Side-chain replacements in a nanobody against CusF

The target is the cation efflux system protein CusF from Enterobacterales.

Target sequence: MKKALQVAMFSLFTVIGFNAQANEHHHETMSEAQPQVISATGVVKGVDLESKKITIHHDPIAAVNWPEMTMRFTITPQTKMSEIKTGDKVAFNFVQQGNLSLLQDIKVSQ

Starting nanobody, with residues numbered sequentially along the chain: QVQLVESGGGLVQAGGSLRLSCAASGSIADAPFVGWYRQAPGKQRELVAAIFGDDPPNYADSVKGRFTLSRDNAKNTVYLQMNSLKPEDTAVYYCNVAFSKSYWGQGTQVTVSS

Folding the sequences together gives this model.
């Protein structure tokens, strides 16, 4: 019997990156990992501080197999951020938690 | 446990349309993630379109304005309407629904001839 590693993890995103290439059918897949910090760059398309969202047109993010897209990222009380406005080129780090992309930090990249 | 079956792929001329369907064996109404990926020959799989929670659908730049992701929760089905198809859209398309774990379909081939 194997200890289920219940780190609120996994590797869901890392698993998507690895398992999606190797296995399309998961009959018994249970995989957990610590949330992996993902680095990205893009251009801010909107900031909504009431809903705690920053809309970013991000460059491709290989770690999660996301091509160029416009997506909403979530600000948390722990997010380290400078003043950010629409049109800014930014560098940012996030983690995936459930259905949310949680910003760890974001700053103007120029 | 959710099983996903894709259908609607096929051969189509450039400029044409296809509608992909992904039928789920159970409810997907509360799925935090619903989306489509594609994998072209010799390339890594990439996200095409997705719904995260209650957000509007998100699209890869390469398909935005041509593809529409939707779902019908009463039918437990996810759709990808693909219009103005191009040869570079040729790929195997995979439905993905994720809760605490991720579920994938078997894939459906889309081939766009010039």
């Amino acid at each position: 019997m194997k200890k289920a590693l219940q780190v609120a993890m996994f590797s869901l995103f890392t698993v998507i990156g690895f398992n999606a290439q190797a296995n399309e059918h998961h009959h018994e897949t249970m995989s957990e990992a610590q949330p992996q910090v993902i680095s990205a760059t893009g251009v801010v398309k909107g900031v909504d501080l009431e809903s705690k969202k920053i809309t970013i047109h991000h460059d491709p993010i290989a770690a999660v197999n996301w091509p160029e897209m416009t997506m909403r990222f979530t600000i948390t009380p722990q997010t380290k951020m400078s003043e950010i406005k629409t049109g800014d080129k930014v560098a940012f780090n996030f983690v995936q938690q459930g259905n949310l992309s949680l910003l760890q930090d974001i700053k103007v990249s120029q | 446990q959710v099983q996903l079956v894709e259908s609607g792929g096929g051969l189509v001329q450039a400029g044409g349309s296809l509608r992909l369907s992904c039928a789920a064996s159970g409810s997907i109404a509360d799925a935090p993630f619903v989306g489509w990926y594609r994998q072209a020959p010799g390339k890594q799989r990439e996200l095409v379109a997705a719904i995260f929670g209650d957000d509007p659908p998100n699209y890869a730049d390469s398909v935005k304005g041509r593809f529409t992701l939707s779902r019908d929760n009463a039918k437990n089905t996810v759709y990808l309407q693909m219009n103005s198809l191009k040869p570079e859209d040729t790929a195997v398309y995979y439905c993905n629904v994720a809760f605490s774990k991720s579920y994938w379909g078997q894939g459906t081939q889309v081939t766009v001839s010039s």

All structures and effects on binding described here are computed, not measured, and the predictions may be mistaken.

Trial 1 makes the replacement G53->T in the nanobody's CDR2, where the glycine only grazes N99 of the target. The result is a predicted loss, and the model can no longer place the nanobody on CusF with confidence. Threonine puts a branched side chain where there was none and restricts the backbone, so the loop may need either the space or the conformational freedom that glycine allows. The starting design remains the parent sequence, the one on which the next replacement is made.

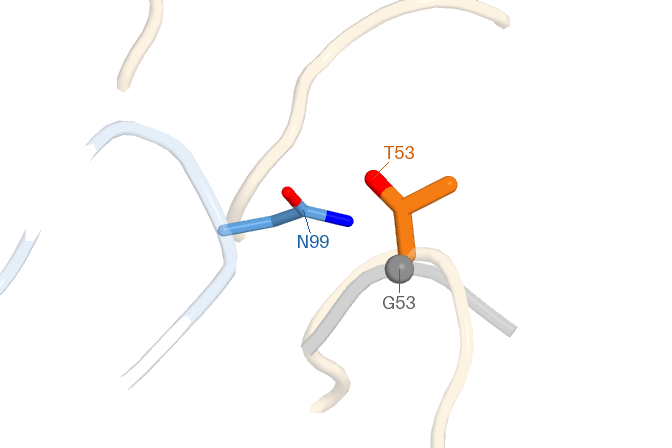
G53->T beside target N99, with the old side chain in gray, the new one in orange and the target's residues in blue. The close-ups each come from a single predicted structure, whose polar contacts are dashed; the text follows the consensus of the predictions, so the two can differ.

Trial 2 is Y59->Q, further along CDR2. The tyrosine makes only glancing contact with the target's E68, M69 and T70. By the model, this variant is less likely to bind, and it has no dependable docked position. Such light contacts hardly account for the loss. The aromatic ring may matter more for supporting the nanobody's own structure, which a flexible, polar glutamine would do less well. Y59 stays.

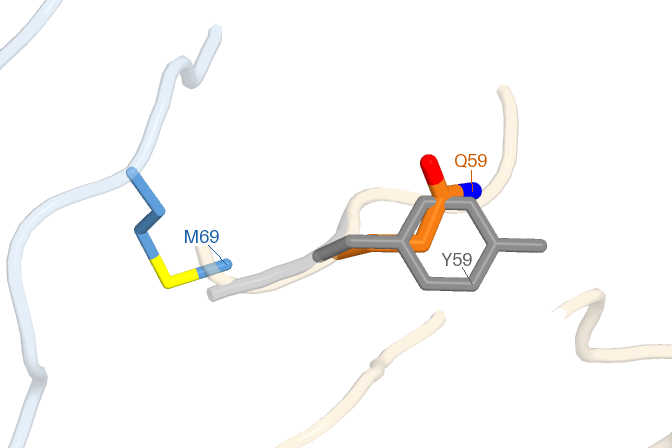
Y59->Q, shown with target M69.

Trial 3 moves to CDR3 with S102->L, at a serine that brushes the target's H26. Predicted affinity decreases, and the binding geometry becomes uncertain. A larger, hydrophobic side chain may fit poorly at this edge of the interface, though the serine's faint contact offers no firm explanation. The parent sequence is unchanged.

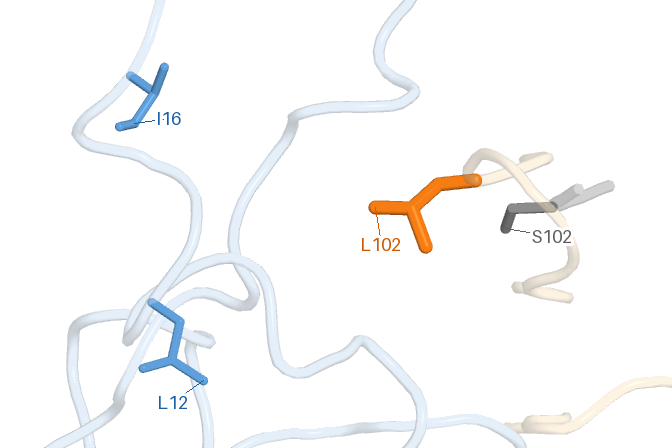
S102->L, shown with target L12 and I16.

Trial 4 tries A98->I, also in the nanobody's CDR3, where the alanine has no persistent contact with CusF. This brings a predicted gain. The isoleucine makes no persistent contact either, but the nanobody settles into a different position on the target, and its D55 gives up close packing against target R72. The contacts do not explain the improvement. One possibility is that the bulkier, branched side chain steadies the nanobody's loops from within. I98 joins the parent sequence.

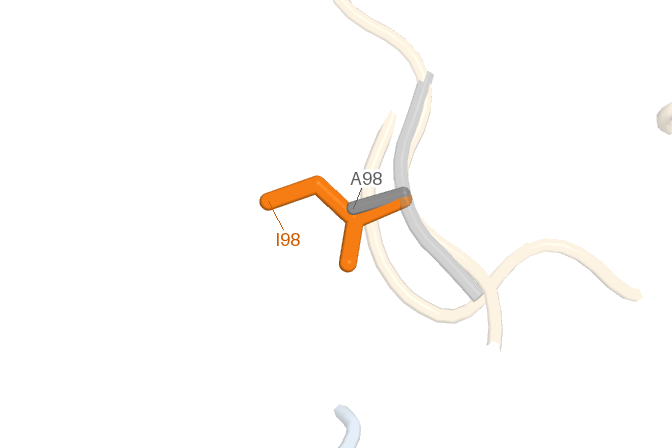
A98->I, with the old binder laid onto the new pose and no target residue near enough to draw.

Trial 5 adds F33->M in CDR1, at another residue with no regular partner on the target. The variant is more likely to bind, by the model. Methionine also stays out of steady contact, so the effect is presumably indirect. It keeps the position hydrophobic while trading a rigid ring for a flexible chain, which could let neighboring side chains settle more comfortably. The parent sequence now carries both M33 and I98.

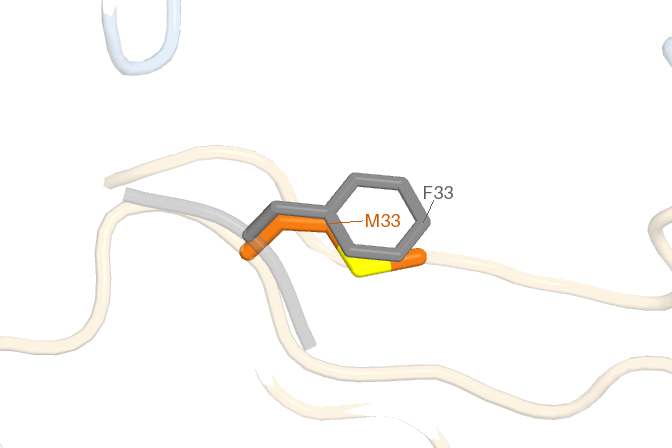
F33->M, with no target residue close enough to be shown.

Trial 6 is F52->L in CDR2. The phenylalanine lies against the target's W66, M71 and N99. Predicted affinity decreases sharply, and no well-defined complex emerges. Tryptophan and methionine make good partners for an aromatic ring, offering it broad nonpolar surface and a polarizable sulfur. Leucine is still hydrophobic, but it is smaller and lacks a flat face, so it probably cannot cover the same patch. F52 is retained.

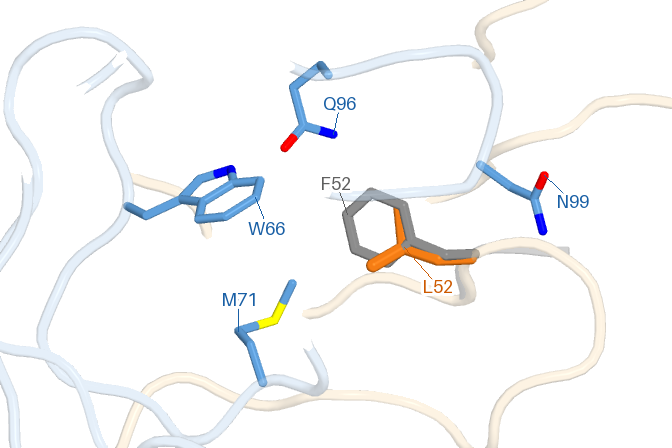
F52->L laid onto the earlier design's pose, with target W66, M71, Q96 and N99.

Trial 7 tests N58->H, at a CDR2 asparagine that rests against target M71. The model gives a large predicted loss and cannot settle on a binding arrangement. Histidine can form hydrogen bonds, as asparagine does, but its ring is bulkier and presents its polar atoms in different places. There may be little tolerance for a change of shape so close to the target strand that carries M71. The replacement is dropped.

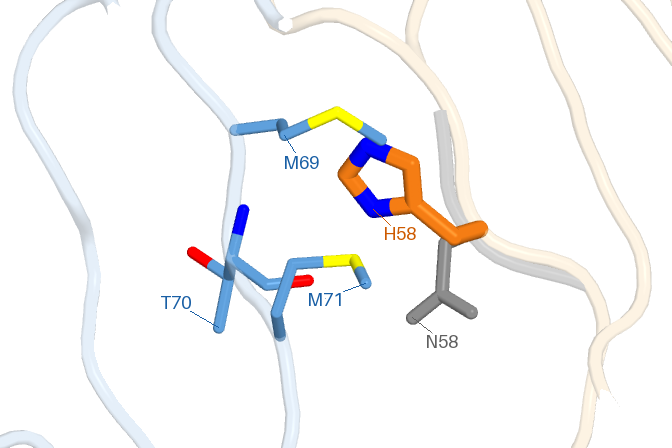
N58->H laid onto the earlier design's pose, with target M69, T70 and M71.

Trial 8 puts N58->I at the same site, again replacing the asparagine that meets target M71. By the model, this nanobody is much less likely to bind, and its placement on CusF is unreliable. A hydrophobic residue might seem a natural neighbor for methionine, but isoleucine branches close to the backbone and has no polar group. Together with the histidine result, this suggests that the site depends on the compact shape of asparagine, on its amide, or on both. The parent sequence keeps N58.

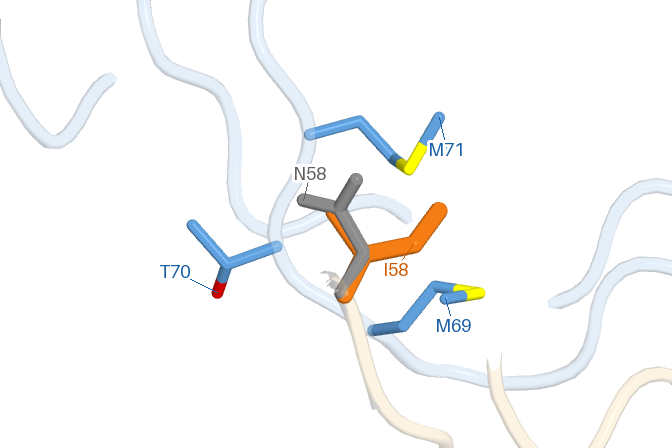
N58->I superimposed on the earlier design's pose, alongside target M69, T70 and M71.

Trial 9 returns to the CDR2 glycine that skims target N99, this time with G53->S. The outcome is a large predicted loss. The serine does form a hydrogen bond to N99, so a new polar contact is no guarantee of a better design. As with threonine, the likely cost is crowding or an altered loop backbone, and here it seems to outweigh whatever the bond contributes. The glycine stays.

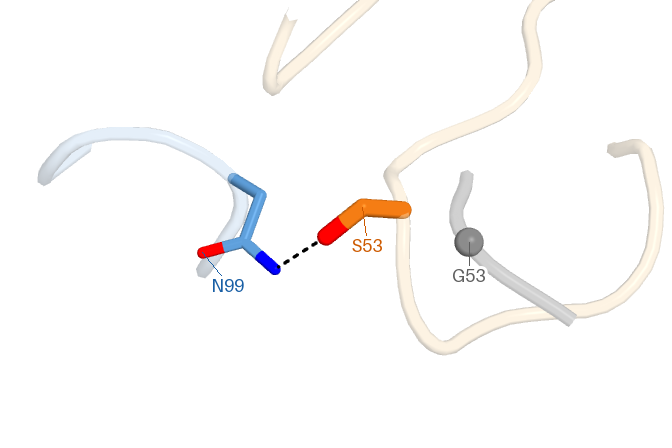
G53->S, shown with target N99.

Trial 10 is G53->F, at the same lightly touching position next to target N99. Predicted affinity decreases steeply, and the model finds no convincing way to dock the variant. A large aromatic ring thus fares badly, as the small polar side chains did. The common factor is the removal of glycine, which points to a need for minimal bulk or an unusual backbone conformation. The parent sequence stands.

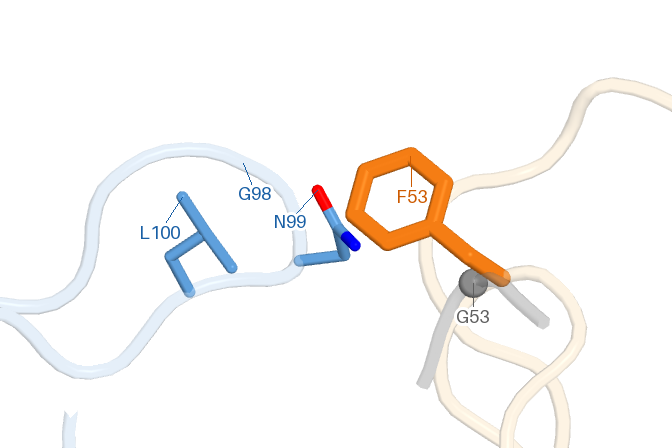
G53->F laid onto the earlier design's pose, with target G98, N99 and L100.

Trial 11 makes P32->G in CDR1, where the proline sits against G98 and N99 in a target loop. Predicted affinity is essentially unchanged. The glycine loses the packing and keeps only a faint contact with N99. Since giving up both the ring and its rigidity costs so little, proline probably contributes little here, or the added flexibility makes up for the lost contact. With no clear advantage to the change, the parent sequence keeps P32.

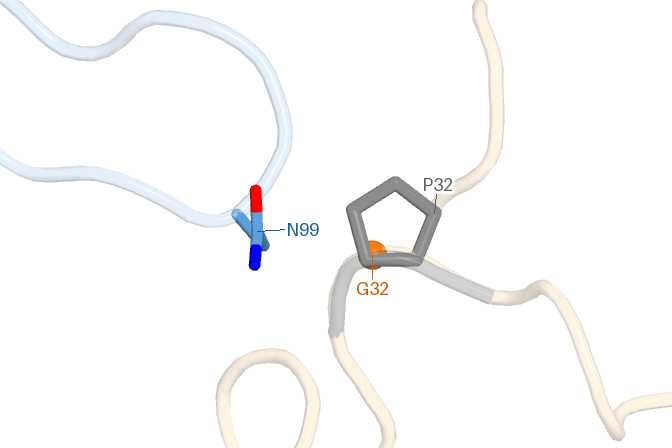
P32->G, with the old binder laid onto the new pose and target N99 drawn.

Trial 12 tries N58->M, once more at the CDR2 asparagine adjoining target M71. A large predicted loss follows, with no trustworthy arrangement of the complex. Methionine is unbranched and flexible, so the branching of isoleucine and the rigid ring of histidine cannot be the whole story. All of these side chains are larger than asparagine and none has its amide, so the trials cannot separate size from hydrogen bonding. N58 is kept.

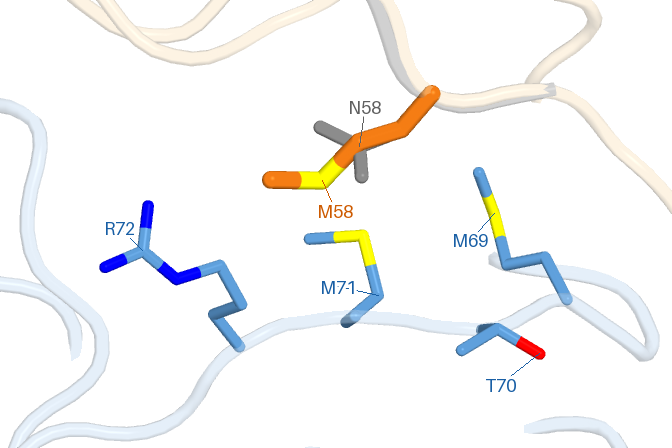
N58->M laid onto the earlier design's pose, with target M69, T70, M71 and R72.

Trial 13 is P32->N, replacing the CDR1 proline that lies against the target's G98 and N99. By the model, the variant is much more likely to bind. Asparagine preserves the packing with both residues and adds a hydrogen bond to the backbone of N99. A target loop with exposed backbone groups suits a short polar residue, and a bond to the main chain does not depend on holding a mobile target side chain in place. Glycine removed the proline without any clear benefit, so the gain probably comes from what asparagine adds. N32 enters the parent sequence alongside M33 and I98.

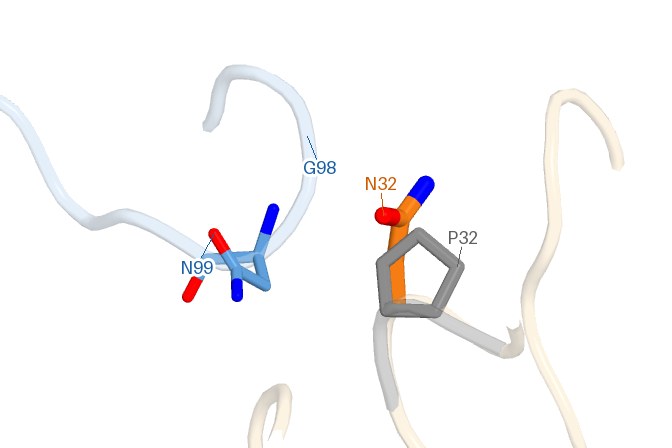
P32->N, with the old binder laid onto the new pose and target G98 and N99 drawn.

Trial 14 examines D55->Y in CDR2, where the aspartate forms a salt bridge with target R72. Predicted affinity decreases markedly. The tyrosine finds other partners on the target, hydrogen bonding to K53 and leaning against K53 and L100, but the salt bridge is gone. The new contacts apparently cannot make up for the lost charge pairing, and the bulky ring may also disturb the loop. D55 remains in the parent sequence.

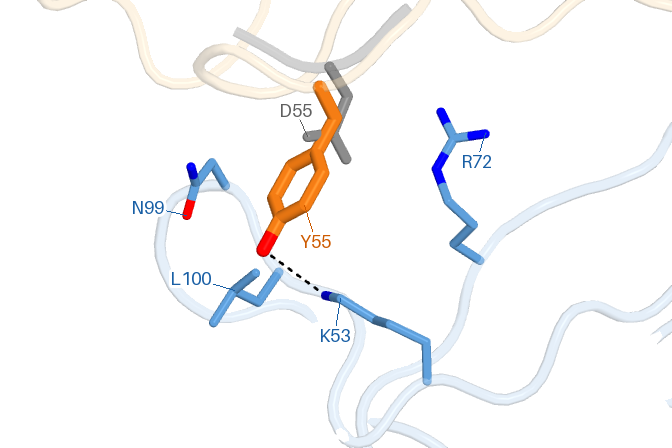
D55->Y, shown with target K53, R72, N99 and L100.

Trial 15 repeats G53->S, now with N32 present in the nanobody. The glycine still has only marginal contact with target N99. The variant is less likely to bind, by the model, although the penalty is smaller than it was on the earlier parent sequence. Serine again hydrogen bonds to N99, and the nanobody moves on the target. That movement fits the idea that even a small side chain here is hard to accommodate in the parent's binding arrangement. G53 is retained.

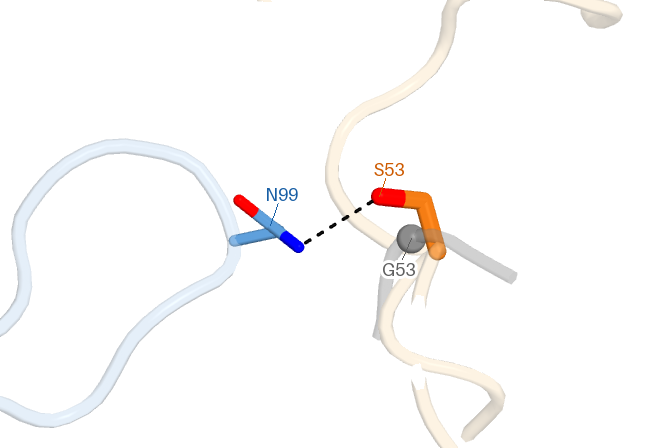
G53->S in the nanobody carrying N32, shown with target N99.

Trial 16 is F52->V. In the current parent sequence, this CDR2 phenylalanine nestles against the target's W66 and M71. The replacement produces a large predicted loss and leaves the docking unresolved. Valine is shorter even than leucine, and it probably falls well short of the surface that the ring covers. The phenylalanine stays.

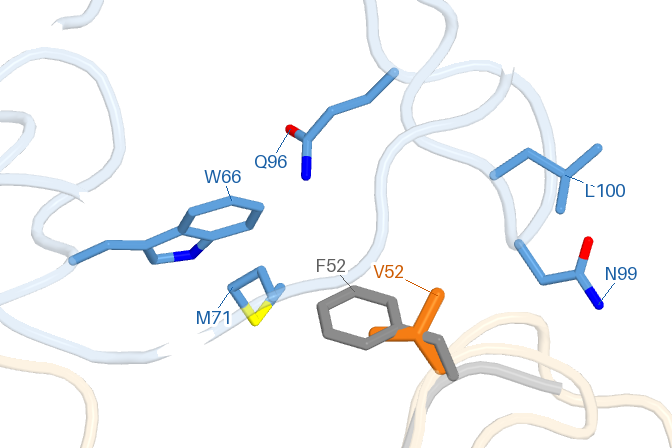
F52->V laid onto the earlier design's pose, with target W66, M71, Q96, N99 and L100.

Trial 17 makes S100->R in the nanobody's CDR3, at a serine with no lasting contact to CusF. By the model, the variant is about as likely to bind as the parent sequence. The arginine finds no steady partner either. That a long, charged side chain makes so little difference suggests that the position faces solvent. The replacement is not carried forward.

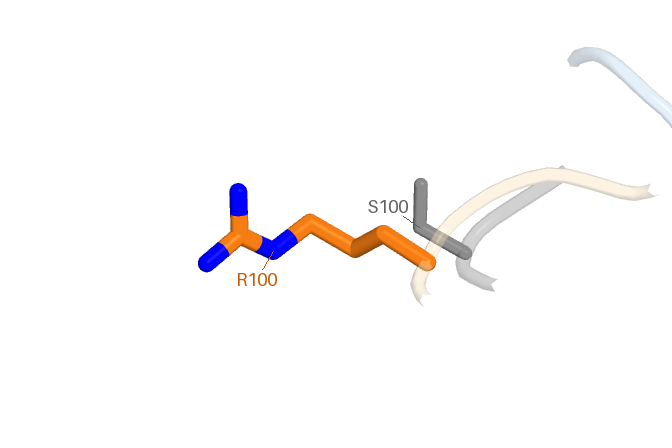
S100->R, with no target residue within drawing distance.

Trial 18 revisits F52->L on the parent sequence containing N32, where the ring contacts target W66 and M71. Predicted affinity again decreases sharply. This time the model does place the nanobody, but in an altered position, with the leucine against target N99 and no longer packed against W66 or M71. This supports the inference that a smaller aliphatic side chain cannot hold that hydrophobic patch, even with N32 present. F52 is kept.

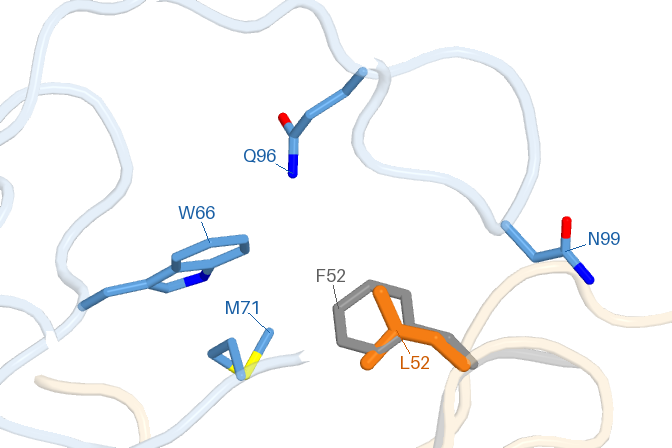
F52->L in the nanobody carrying N32, shown with target W66, M71, Q96 and N99.

The best design overall is the one from trial 13, which combines P32->N, F33->M and A98->I. It shows a large predicted gain over the starting nanobody, and its interface is modelled with confidence.

Final sequence: QVQLVESGGGLVQAGGSLRLSCAASGSIADANMVGWYRQAPGKQRELVAAIFGDDPPNYADSVKGRFTLSRDNAKNTVYLQMNSLKPEDTAVYYCNVIFSKSYWGQGTQVTVSS

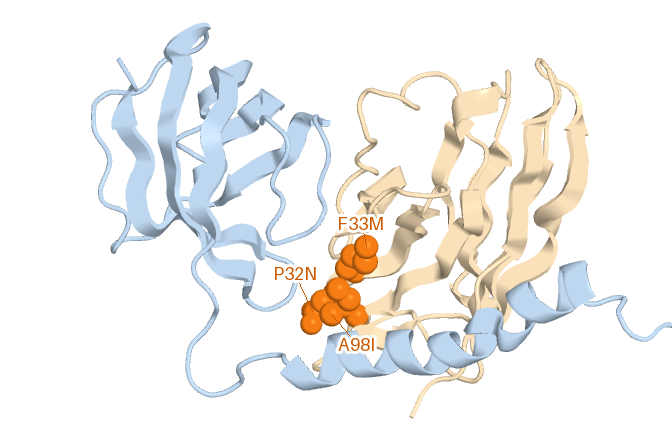
The whole final complex, with the target in pale blue, the nanobody in pale orange and the side chains that differ from the start as orange spheres.

The predictions favor a binder that covers the target's hydrophobic W66, M69 and M71 and makes well-placed polar contacts around them. In this nanobody, that means an aromatic ring at position 52 against target W66 and M71, a compact asparagine at 58 beside M71, and an acidic residue at 55 paired with R72. At position 32 they favor asparagine, which fits against the target's G98 and N99 and bonds to the backbone of N99. Methionine at nanobody position 33 and isoleucine at 98 also help, apparently indirectly.

The nanobody's framework supplies the rest of the modelled interface, though no trial tests these residues. L47 lies against target W66 and M69 and makes a main-chain hydrogen bond with N65, while W104 rests on target H27. The nanobody's D61 hydrogen bonds to target H57 and pairs backbone to backbone with E68, despite the like charges of the two acidic side chains.

On the nanobody, the predictions argue against smaller aliphatic residues at 52, bulkier ones at 58, and trading the charge at 55 for an aromatic ring. They also favor leaving Y59 and S102 as they are, each on the evidence of a single replacement. Position 53 is best left as glycine, since every side chain tried there lowers predicted affinity, even one that gains a hydrogen bond to the target.